Interviewer: The target is an ACT domain-containing protein from the bacterium Tateyamaria, and the chain used here may be only one domain of it. The binder is a minibinder of 70 residues.
Target sequence: MTVKDTHLMIAGMTPVLTEGTWVYCCETDLAKAAGLVPKAFSVMREAEGVTLILPQAVAAEQGYDTTLTMRLITLNVFSDLEGVGLTAAVAGALTEVDISCNVVAAYHHDHIFVPQEDAERAMEALVSAQAKASKV
Starting binder: GLSRQAVPVTFKGERYVLYIAVEKDENGEYEVYAFPLYEDEDGNYEIASSAIDDPELIEELVDAYIEQQQ

Here is the predicted structure of the unmutated complex.
């Protein structure tokens, strides 16, 4: 059942490549980090500071290192926080083509950040996985 | 914007991918691009290098996709 359900989820996912570029940032000043929350795609507290995923322009304005830019791919299927197969299948598809996969699980969807240079290849790999799964 | 959704569709036994713009263009319409999918020996799919340029076929592919969702 789990394997079949994952297969149906992969077949039904519709990856959306979102316009714009993003940067992973780390901020140790909690007041500054709090002020950036409304502009962040994601905020995560870690021992080393607050991770903020910011639009490239915002990150540049704040003086963060913007040399590694990311593109956002959203999986247009609802998240299943108890399920584990979709994330593994997606990461596996990207690994097969040597693409770094940075997953952000969220309330409604899983999101993937990939290096900007890999975005088109990432979409192709996900389309291939999607098409293969839907063949059944 | 350049945001686009990728969706597979089967039409008359052939496989395609549609790239559908997330946002409407200046005429209030969604841009659609379609590519054939070719199956390799391992059962994986490759996207054709050339987009379909037949508007009637693209319309049929969109209709087929909508039917799949119903």
């Amino acid at each position: 059942m789990t394997v079949k359900d994952t297969h149906l989820m992969i077949a039904g996912m519709t990856p959306v490549l979102t316009e714009g570029t993003w940067v992973y940032c780390c901020e140790t000043d909690l007041a500054k980090a709090a002020g950036l929350v409304p502009k962040a795609f994601s905020v995560m507290r870690e021992a080393e500071g607050v991770t903020l995923i910011l639009p490239q322009a915002v990150a540049a304005e704040q003086g963060y290192d913007t040399t590694l830019t990311m593109r956002l791919i959203t999986l247009n299927v609802f998240s299943d926080l108890e399920g584990v197969g979709l994330t593994a299948a997606v990461a596996g598809a990207l690994t097969e083509v040597d693409i770094s996969c940075n997953v952000v699980a969220a309330y409604h969807h899983d999101h993937i950040f990939v290096p900007q240079e890999d975005a088109e290849r990432a979409m192709e790999a996900l389309v291939s996985a999607q098409a293969k799964a839907s063949k059944v | 914007g350049l945001s686009r959704q990728a969706v597979p569709v089967t039409f008359k036994g052939e496989r395609y991918v549609l790239y559908i713009a997330v946002e409407k263009d200046e005429n209030g319409e969604y841009e659609v691009y379609a590519f054939p999918l070719y199956e390799d020996e391992d059962g994986n799919y490759e996207i054709a290098s050339s987009a379909i340029d037949d508007p009637e076929l693209i319309e049929e592919l969109v209709d087929a996709y909508i039917e799949q969702q119903q």
Where on the target does the binder sit?

Designer: It sits on two neighbouring features. One is a target strand, Thr14 to Thr18, which the binder's first strand pairs with. The other is a target helix, from about Glu120 to Ser134, which offers nonpolar Val127 and Ala131 beside charged Glu120 and Lys132. All the poses and all the shifts in binding discussed here are computed; none has been measured at the bench. The starting design is the first baseline, and a variant replaces it only if the predictions favor the change.

Interviewer: Start with strand 4 of the binder. What does threonine in place of Gly43 do?

Designer: The modelled interaction gets much weaker, so the baseline stays. Gly43 only grazes the target's Lys132, and with threonine the model no longer settles on a reliable pose. So slight a contact doesn't explain so large a loss.

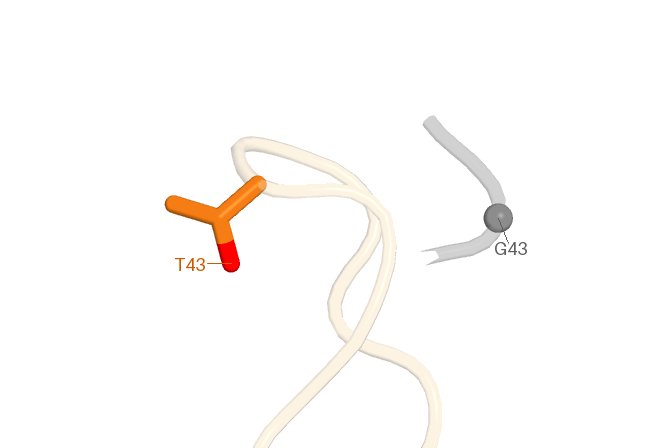
Threonine in place of Gly43, laid onto the baseline's pose, with the old side chain gray and the new one orange; no target residue is close enough to be drawn in blue. Throughout, dashed lines are the polar contacts of just the one model drawn; the description keeps to bonds found in a majority of the models.

Interviewer: Next, three substitutions together: valine in place of Ser3 in the first loop, leucine in place of Val17 in strand 2, and lysine in place of Asn44 in strand 4.

Designer: A large predicted loss, and the baseline is unchanged. Before, Ser3 packs against the target's Thr18 and its side chain hydrogen-bonds to the backbone of Glu19, Val17 packs against Val127, and Asn44 hydrogen-bonds to Lys132. None of these contacts can be placed reliably afterwards. Lysine facing the target's Lys132 sets like charges together, which may contribute, but the three changes can't be separated.

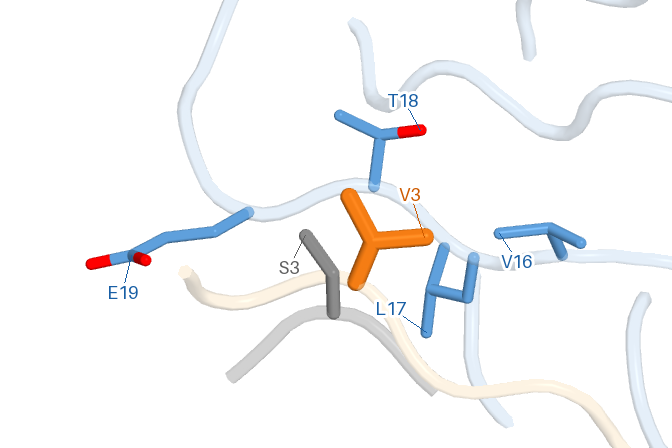
Valine in place of Ser3, laid onto the baseline's pose, near the target's Val16, Leu17, Thr18 and Glu19.

Interviewer: What about leucine in place of Tyr45, also in strand 4?

Designer: This single substitution is predicted to diminish binding severely, and it is not kept. Tyr45 packs over the target's Ser128, Ala131 and Lys132, while its backbone hydrogen-bonds to Ser128. With leucine, no dependable pose remains. A likely reason is that leucine has neither the aromatic ring nor the hydroxyl.

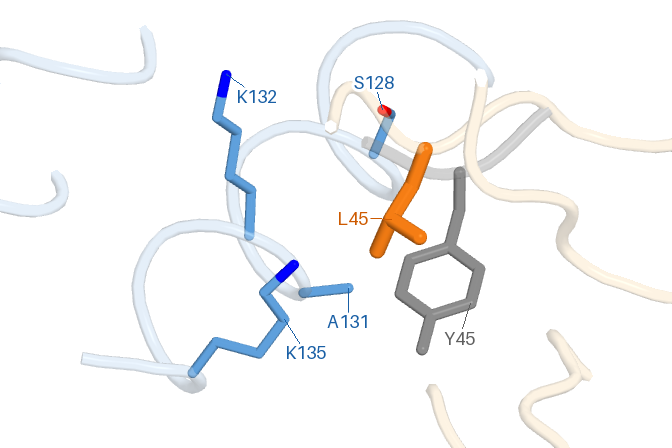
Leucine in place of Tyr45, near the target's Ser128, Ala131, Lys132 and Lys135.

Interviewer: Then a pair: phenylalanine in place of Ala6 in strand 1, and tyrosine in place of Asn44.

Designer: Much weaker again in the model, so neither is carried forward. Ala6 pairs backbone to backbone with the target's Pro15, packs against it, and has a backbone hydrogen bond to Gln130. Asn44 hydrogen-bonds to Lys132. The pose becomes unreliable with both changed. Phenylalanine may be too big for a spot that alanine fills, though the pair doesn't show which change matters more.

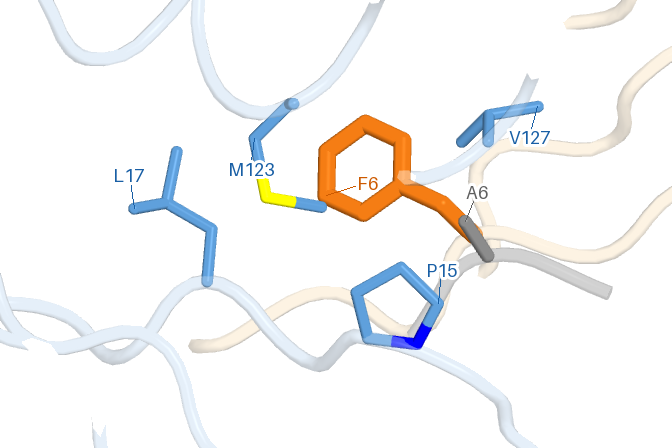
Phenylalanine in place of Ala6, near the target's Pro15, Leu17, Met123 and Val127.

Interviewer: And arginine in place of Leu37 in strand 3, with phenylalanine in place of both Tyr45 and Ile47 in strand 4?

Designer: The predicted loss is large, and the baseline stands. Leu37 lightly touches the target's Val127 and Ala131, Tyr45 covers Ser128, Ala131 and Lys132, and Ile47 packs against Glu124 and Val127. The model can't place the new side chains with any assurance. Arginine brings charge to a nonpolar patch, a plausible cost, but the blame can't be divided among the three.

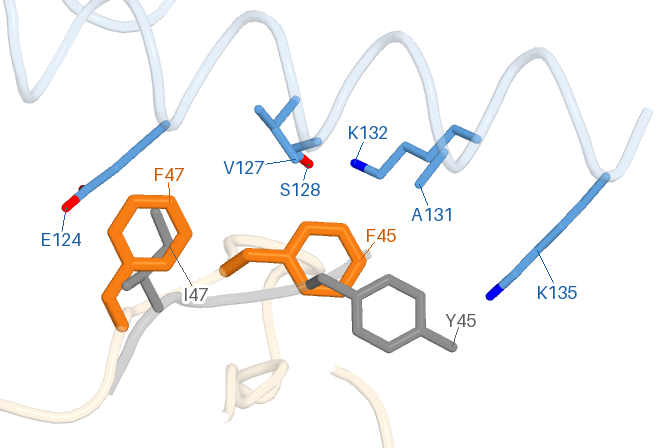
Phenylalanine in place of Tyr45 and of Ile47, near the target's Glu124, Val127, Ser128, Ala131, Lys132 and Lys135.

Interviewer: Back to strand 1. How does glutamate in place of Ala6 fare by itself?

Designer: Binding is predicted to drop sharply, and alanine stays. The pairing and packing with the target's Pro15 and the backbone hydrogen bond to Gln130 are no longer modelled reliably. Because this is the only change, the loss belongs to it. Glutamate is larger than alanine and charged, and either property could be unwelcome beside Pro15.

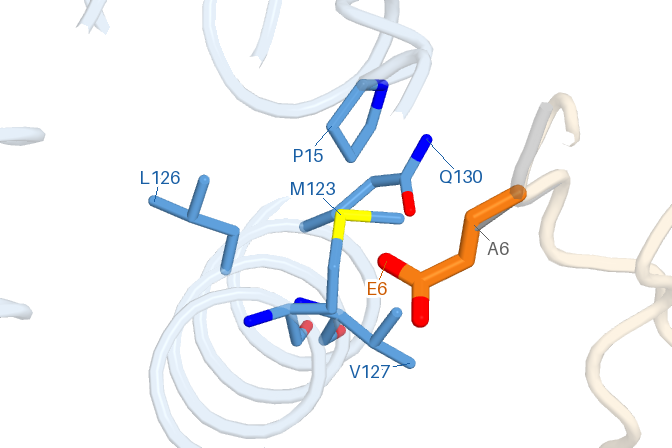
Glutamate in place of Ala6, laid onto the baseline's pose, near the target's Pro15, Met123, Leu126, Val127 and Gln130.

Interviewer: What does lysine in place of Arg15, in strand 2, do?

Designer: The modelled interaction holds about level, so the baseline keeps its arginine. The side chain of Arg15 hydrogen-bonds to the backbone of the target's Ala131 and to Ser134, whereas lysine only brushes both. Elsewhere, the binder's Leu37 now packs against Val127, which may offset what is lost.

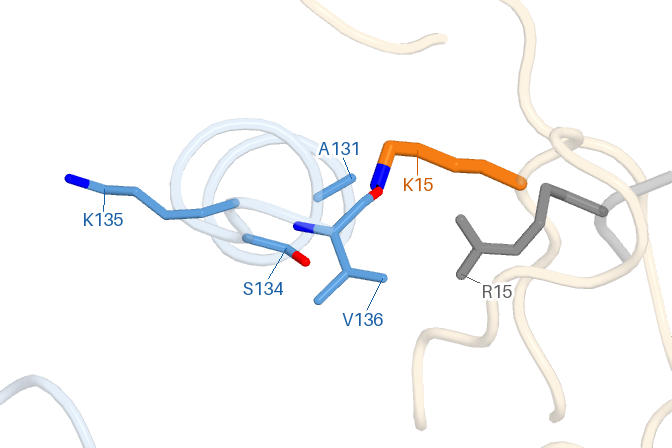
Lysine in place of Arg15, near the target's Ala131, Ser134, Lys135 and Val136.

Interviewer: Now alanine in place of Gly1 in the first loop, aspartate in place of Pro8 in strand 1, and glutamate in place of Tyr45.

Designer: A large predicted loss, with nothing carried forward. Gly1 barely meets the target's Glu19, Pro8 packs against Gln130, and Tyr45 makes its broad contact with Ser128, Ala131 and Lys132. No trustworthy pose survives the three changes. Glutamate gives up tyrosine's aromatic ring, a probable cost, but its share can't be isolated.

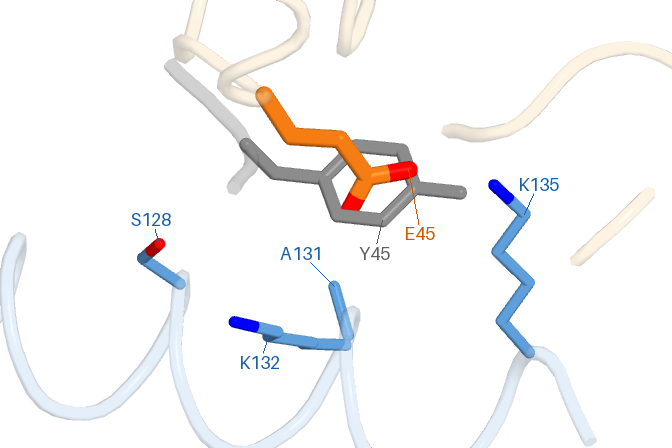
Glutamate in place of Tyr45, laid onto the baseline's pose, near the target's Ser128, Ala131, Lys132 and Lys135.

Interviewer: And valine in place of Pro8, alone?

Designer: That is predicted to boost binding, a plain gain, and the variant becomes the new baseline. Pro8 packs only against the target's Gln130, while Val8 reaches both Gln130 and Ala131. Valine's nonpolar side chain probably suits the neighbouring alanine.

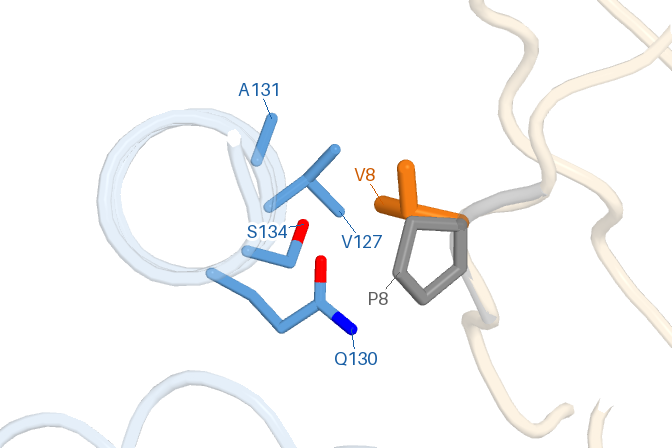
Valine in place of Pro8, near the target's Val127, Gln130, Ala131 and Ser134.

Interviewer: With Val8 in the baseline, what happens with phenylalanine in place of Leu2 in the first loop and glutamate in place of Ala6?

Designer: The modelled interaction becomes far weaker, and the baseline holds. Leu2 has only a faint contact with the target's Glu19, while Ala6 still pairs with and packs against Pro15. Both contacts lose their reliable placement. Glutamate at position 6 is already costly alone, so it is a likely contributor; phenylalanine's effect stays unknown.

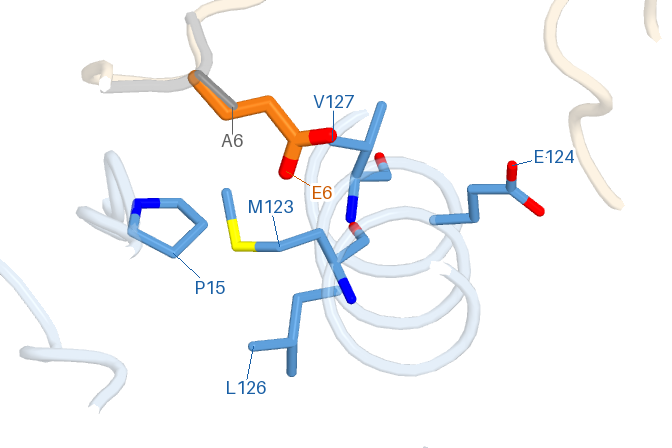
Glutamate in place of Ala6, laid onto the baseline's pose, near the target's Pro15, Met123, Glu124, Leu126 and Val127.

Interviewer: Next, phenylalanine in place of Ala6, lysine in place of Val8, and alanine in place of Val17.

Designer: Another large predicted loss, so all three are dropped. In the baseline, Ala6 sits against the target's Pro15, Val8 against Gln130 and Ala131, and Val17 against Val127. The model finds no firm pose for the replacements. Lysine puts a charge where nonpolar valine met Ala131, which may hurt, but the variant can't rank the three.

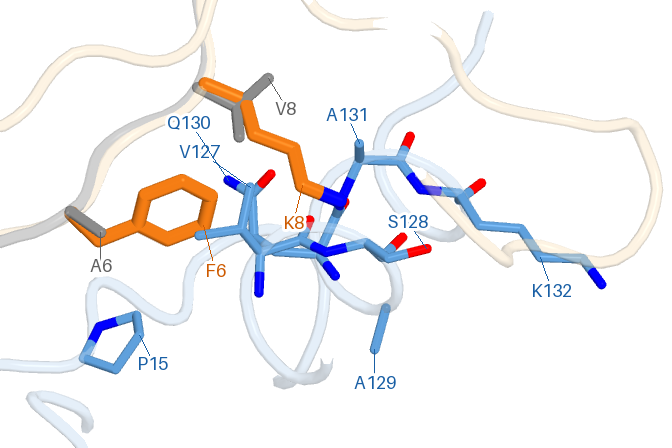
Phenylalanine in place of Ala6 and lysine in place of Val8, laid onto the baseline's pose, near the target's Pro15, Val127, Gln130, Ala131 and Lys132.

Interviewer: How about tyrosine in place of Leu2, glutamate in place of Gln5 in strand 1, and aspartate in place of Asn44?

Designer: A plain predicted gain, and all three join the baseline. Gln5 hydrogen-bonds to the target's Thr14 and packs against Thr14 and Val16; Glu5 keeps all that and adds a hydrogen bond to Asn76. Asp44 turns a hydrogen bond with Lys132 into a salt bridge, as opposite charges would suggest. Val8 also gains a backbone hydrogen bond to Gln130. Tyr2, like Leu2, makes only faint contact, now with Leu17 as well as Glu19. The credit is shared, since nothing separates the three.

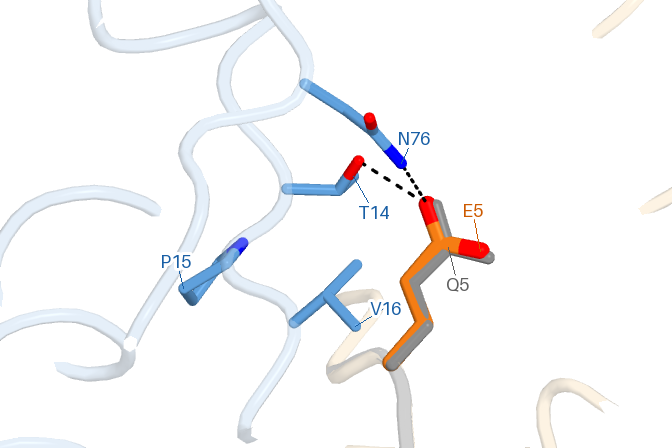
Glutamate in place of Gln5, near the target's Thr14, Pro15, Val16 and Asn76.

Interviewer: What does glycine in place of Val17 do?

Designer: Binding is predicted to fall steeply, and valine stays. Val17 packs against the target's Val127, and the model loses its reliable pose without it. Glycine has no side chain to fill that nonpolar contact, which probably explains at least part of the loss.

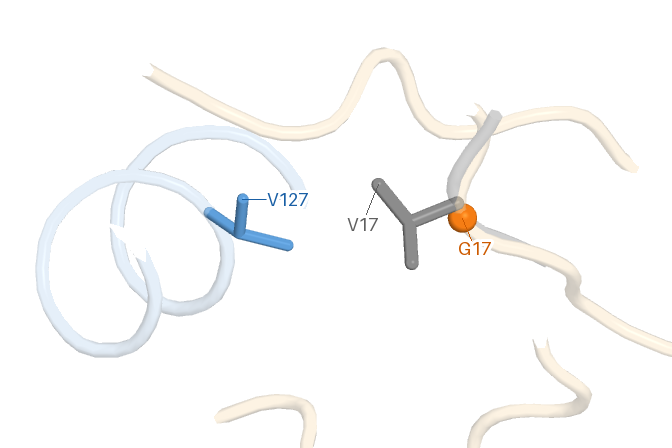
Glycine in place of Val17, laid onto the baseline's pose, near the target's Val127.

Interviewer: And tyrosine in place of Arg4, in strand 1?

Designer: No real change in the modelled interaction, so Arg4 remains. The backbone pairing with the target's Leu17 is intact in both. Arginine's salt bridge with Glu120 gives way to tyrosine packing against Leu17 and Met123, and the two kinds of contact seem to be worth about the same.

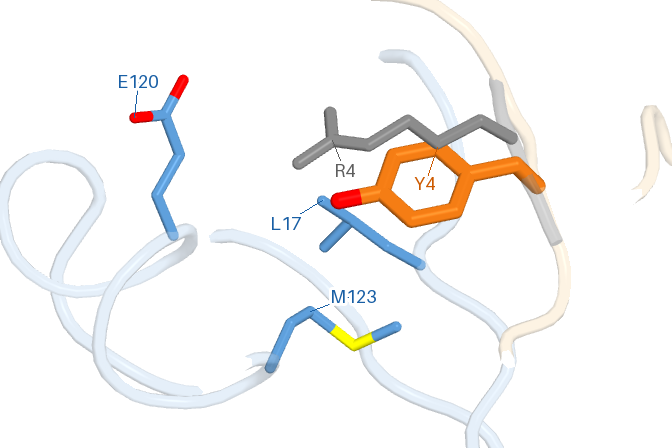
Tyrosine in place of Arg4, near the target's Leu17, Glu120 and Met123.

Interviewer: Now glutamine in place of Glu5, proline in place of Val8, and asparagine in place of Asp44, which restores three starting residues.

Designer: The predicted loss is large, and the baseline keeps Glu5, Val8 and Asp44. Gln5 no longer hydrogen-bonds to the target's Asn76, Pro8 loses Ala131 and the backbone hydrogen bond to Gln130, and Asn44 has a hydrogen bond with Lys132 instead of a salt bridge. Most contacts survive in thinner form, so the loss may be cumulative, but no single reversal can be singled out.

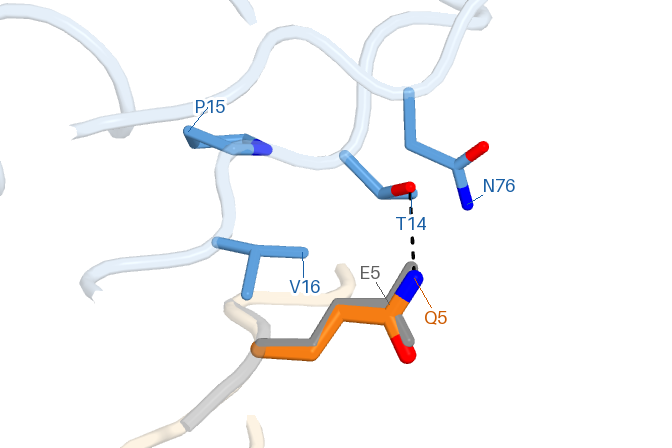
Glutamine in place of Glu5, near the target's Thr14, Pro15, Val16 and Asn76.

Interviewer: What about alanine in place of Tyr33 in strand 3, with valine in place of Ile47 in strand 4?

Designer: The pair is predicted to boost binding, a plain gain, and both enter the baseline. The contacts don't explain it. Position 33 has no steady contact with the target before or after, and Val47 keeps Glu124 but gives up Val127. Which substitution helps is unresolved.

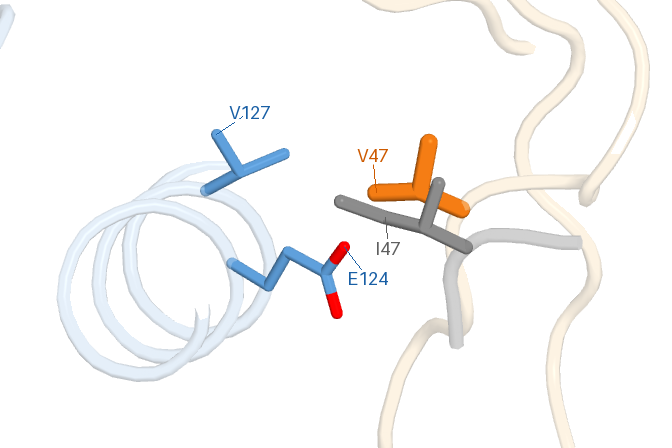
Valine in place of Ile47, near the target's Glu124 and Val127.

Interviewer: So which design is the overall best?

Designer: The current baseline, with Tyr2, Glu5, Val8, Ala33, Asp44 and Val47. Its modelled interaction is far stronger than the starting design's, though whether it really binds is unknown.
Final binder: GYSREAVVVTFKGERYVLYIAVEKDENGEYEVAAFPLYEDEDGDYEVASSAIDDPELIEELVDAYIEQQQ

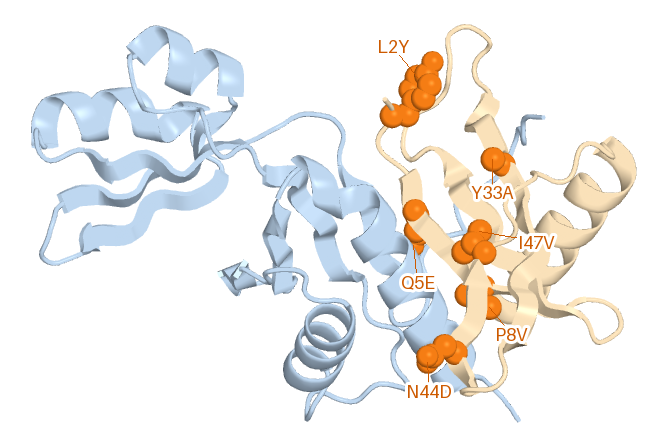
The whole final complex, with the target pale blue, the binder pale orange, and the side chains that differ from the start shown as orange spheres.

Interviewer: What does this target want from a binder?

Designer: Along the target's Thr14 to Thr18 strand, the predictions favor a paired binder strand with a small residue at position 6. Glutamate there fails alone, and phenylalanine fails in both combinations that include it. Glutamate at position 5 suits Thr14 and Asn76, though its benefit is only seen alongside other changes.

Against the helix, they favor modest nonpolar side chains. Val8 beats proline by itself, and Val17 can't be reduced to glycine; leucine and alanine at 17 appear only in losing combinations. Tyr45 looks essential: leucine fails alone, and phenylalanine and glutamate fail in company. Gly43 is also best left alone, for reasons the contacts don't show. Near Lys132, an acid at position 44 is the better bet, while lysine there is a poor one, both judged only from combined changes.

Some positions are forgiving. Arginine or tyrosine serves at 4, and arginine or lysine at 15. The final model also shows strand 3 and the binder's helix touching the target's first few residues, including Met1 and Val3, but no substitution tests those contacts. What to avoid, then, is bulk or charge at position 6, an emptied position 17, and the loss of Tyr45.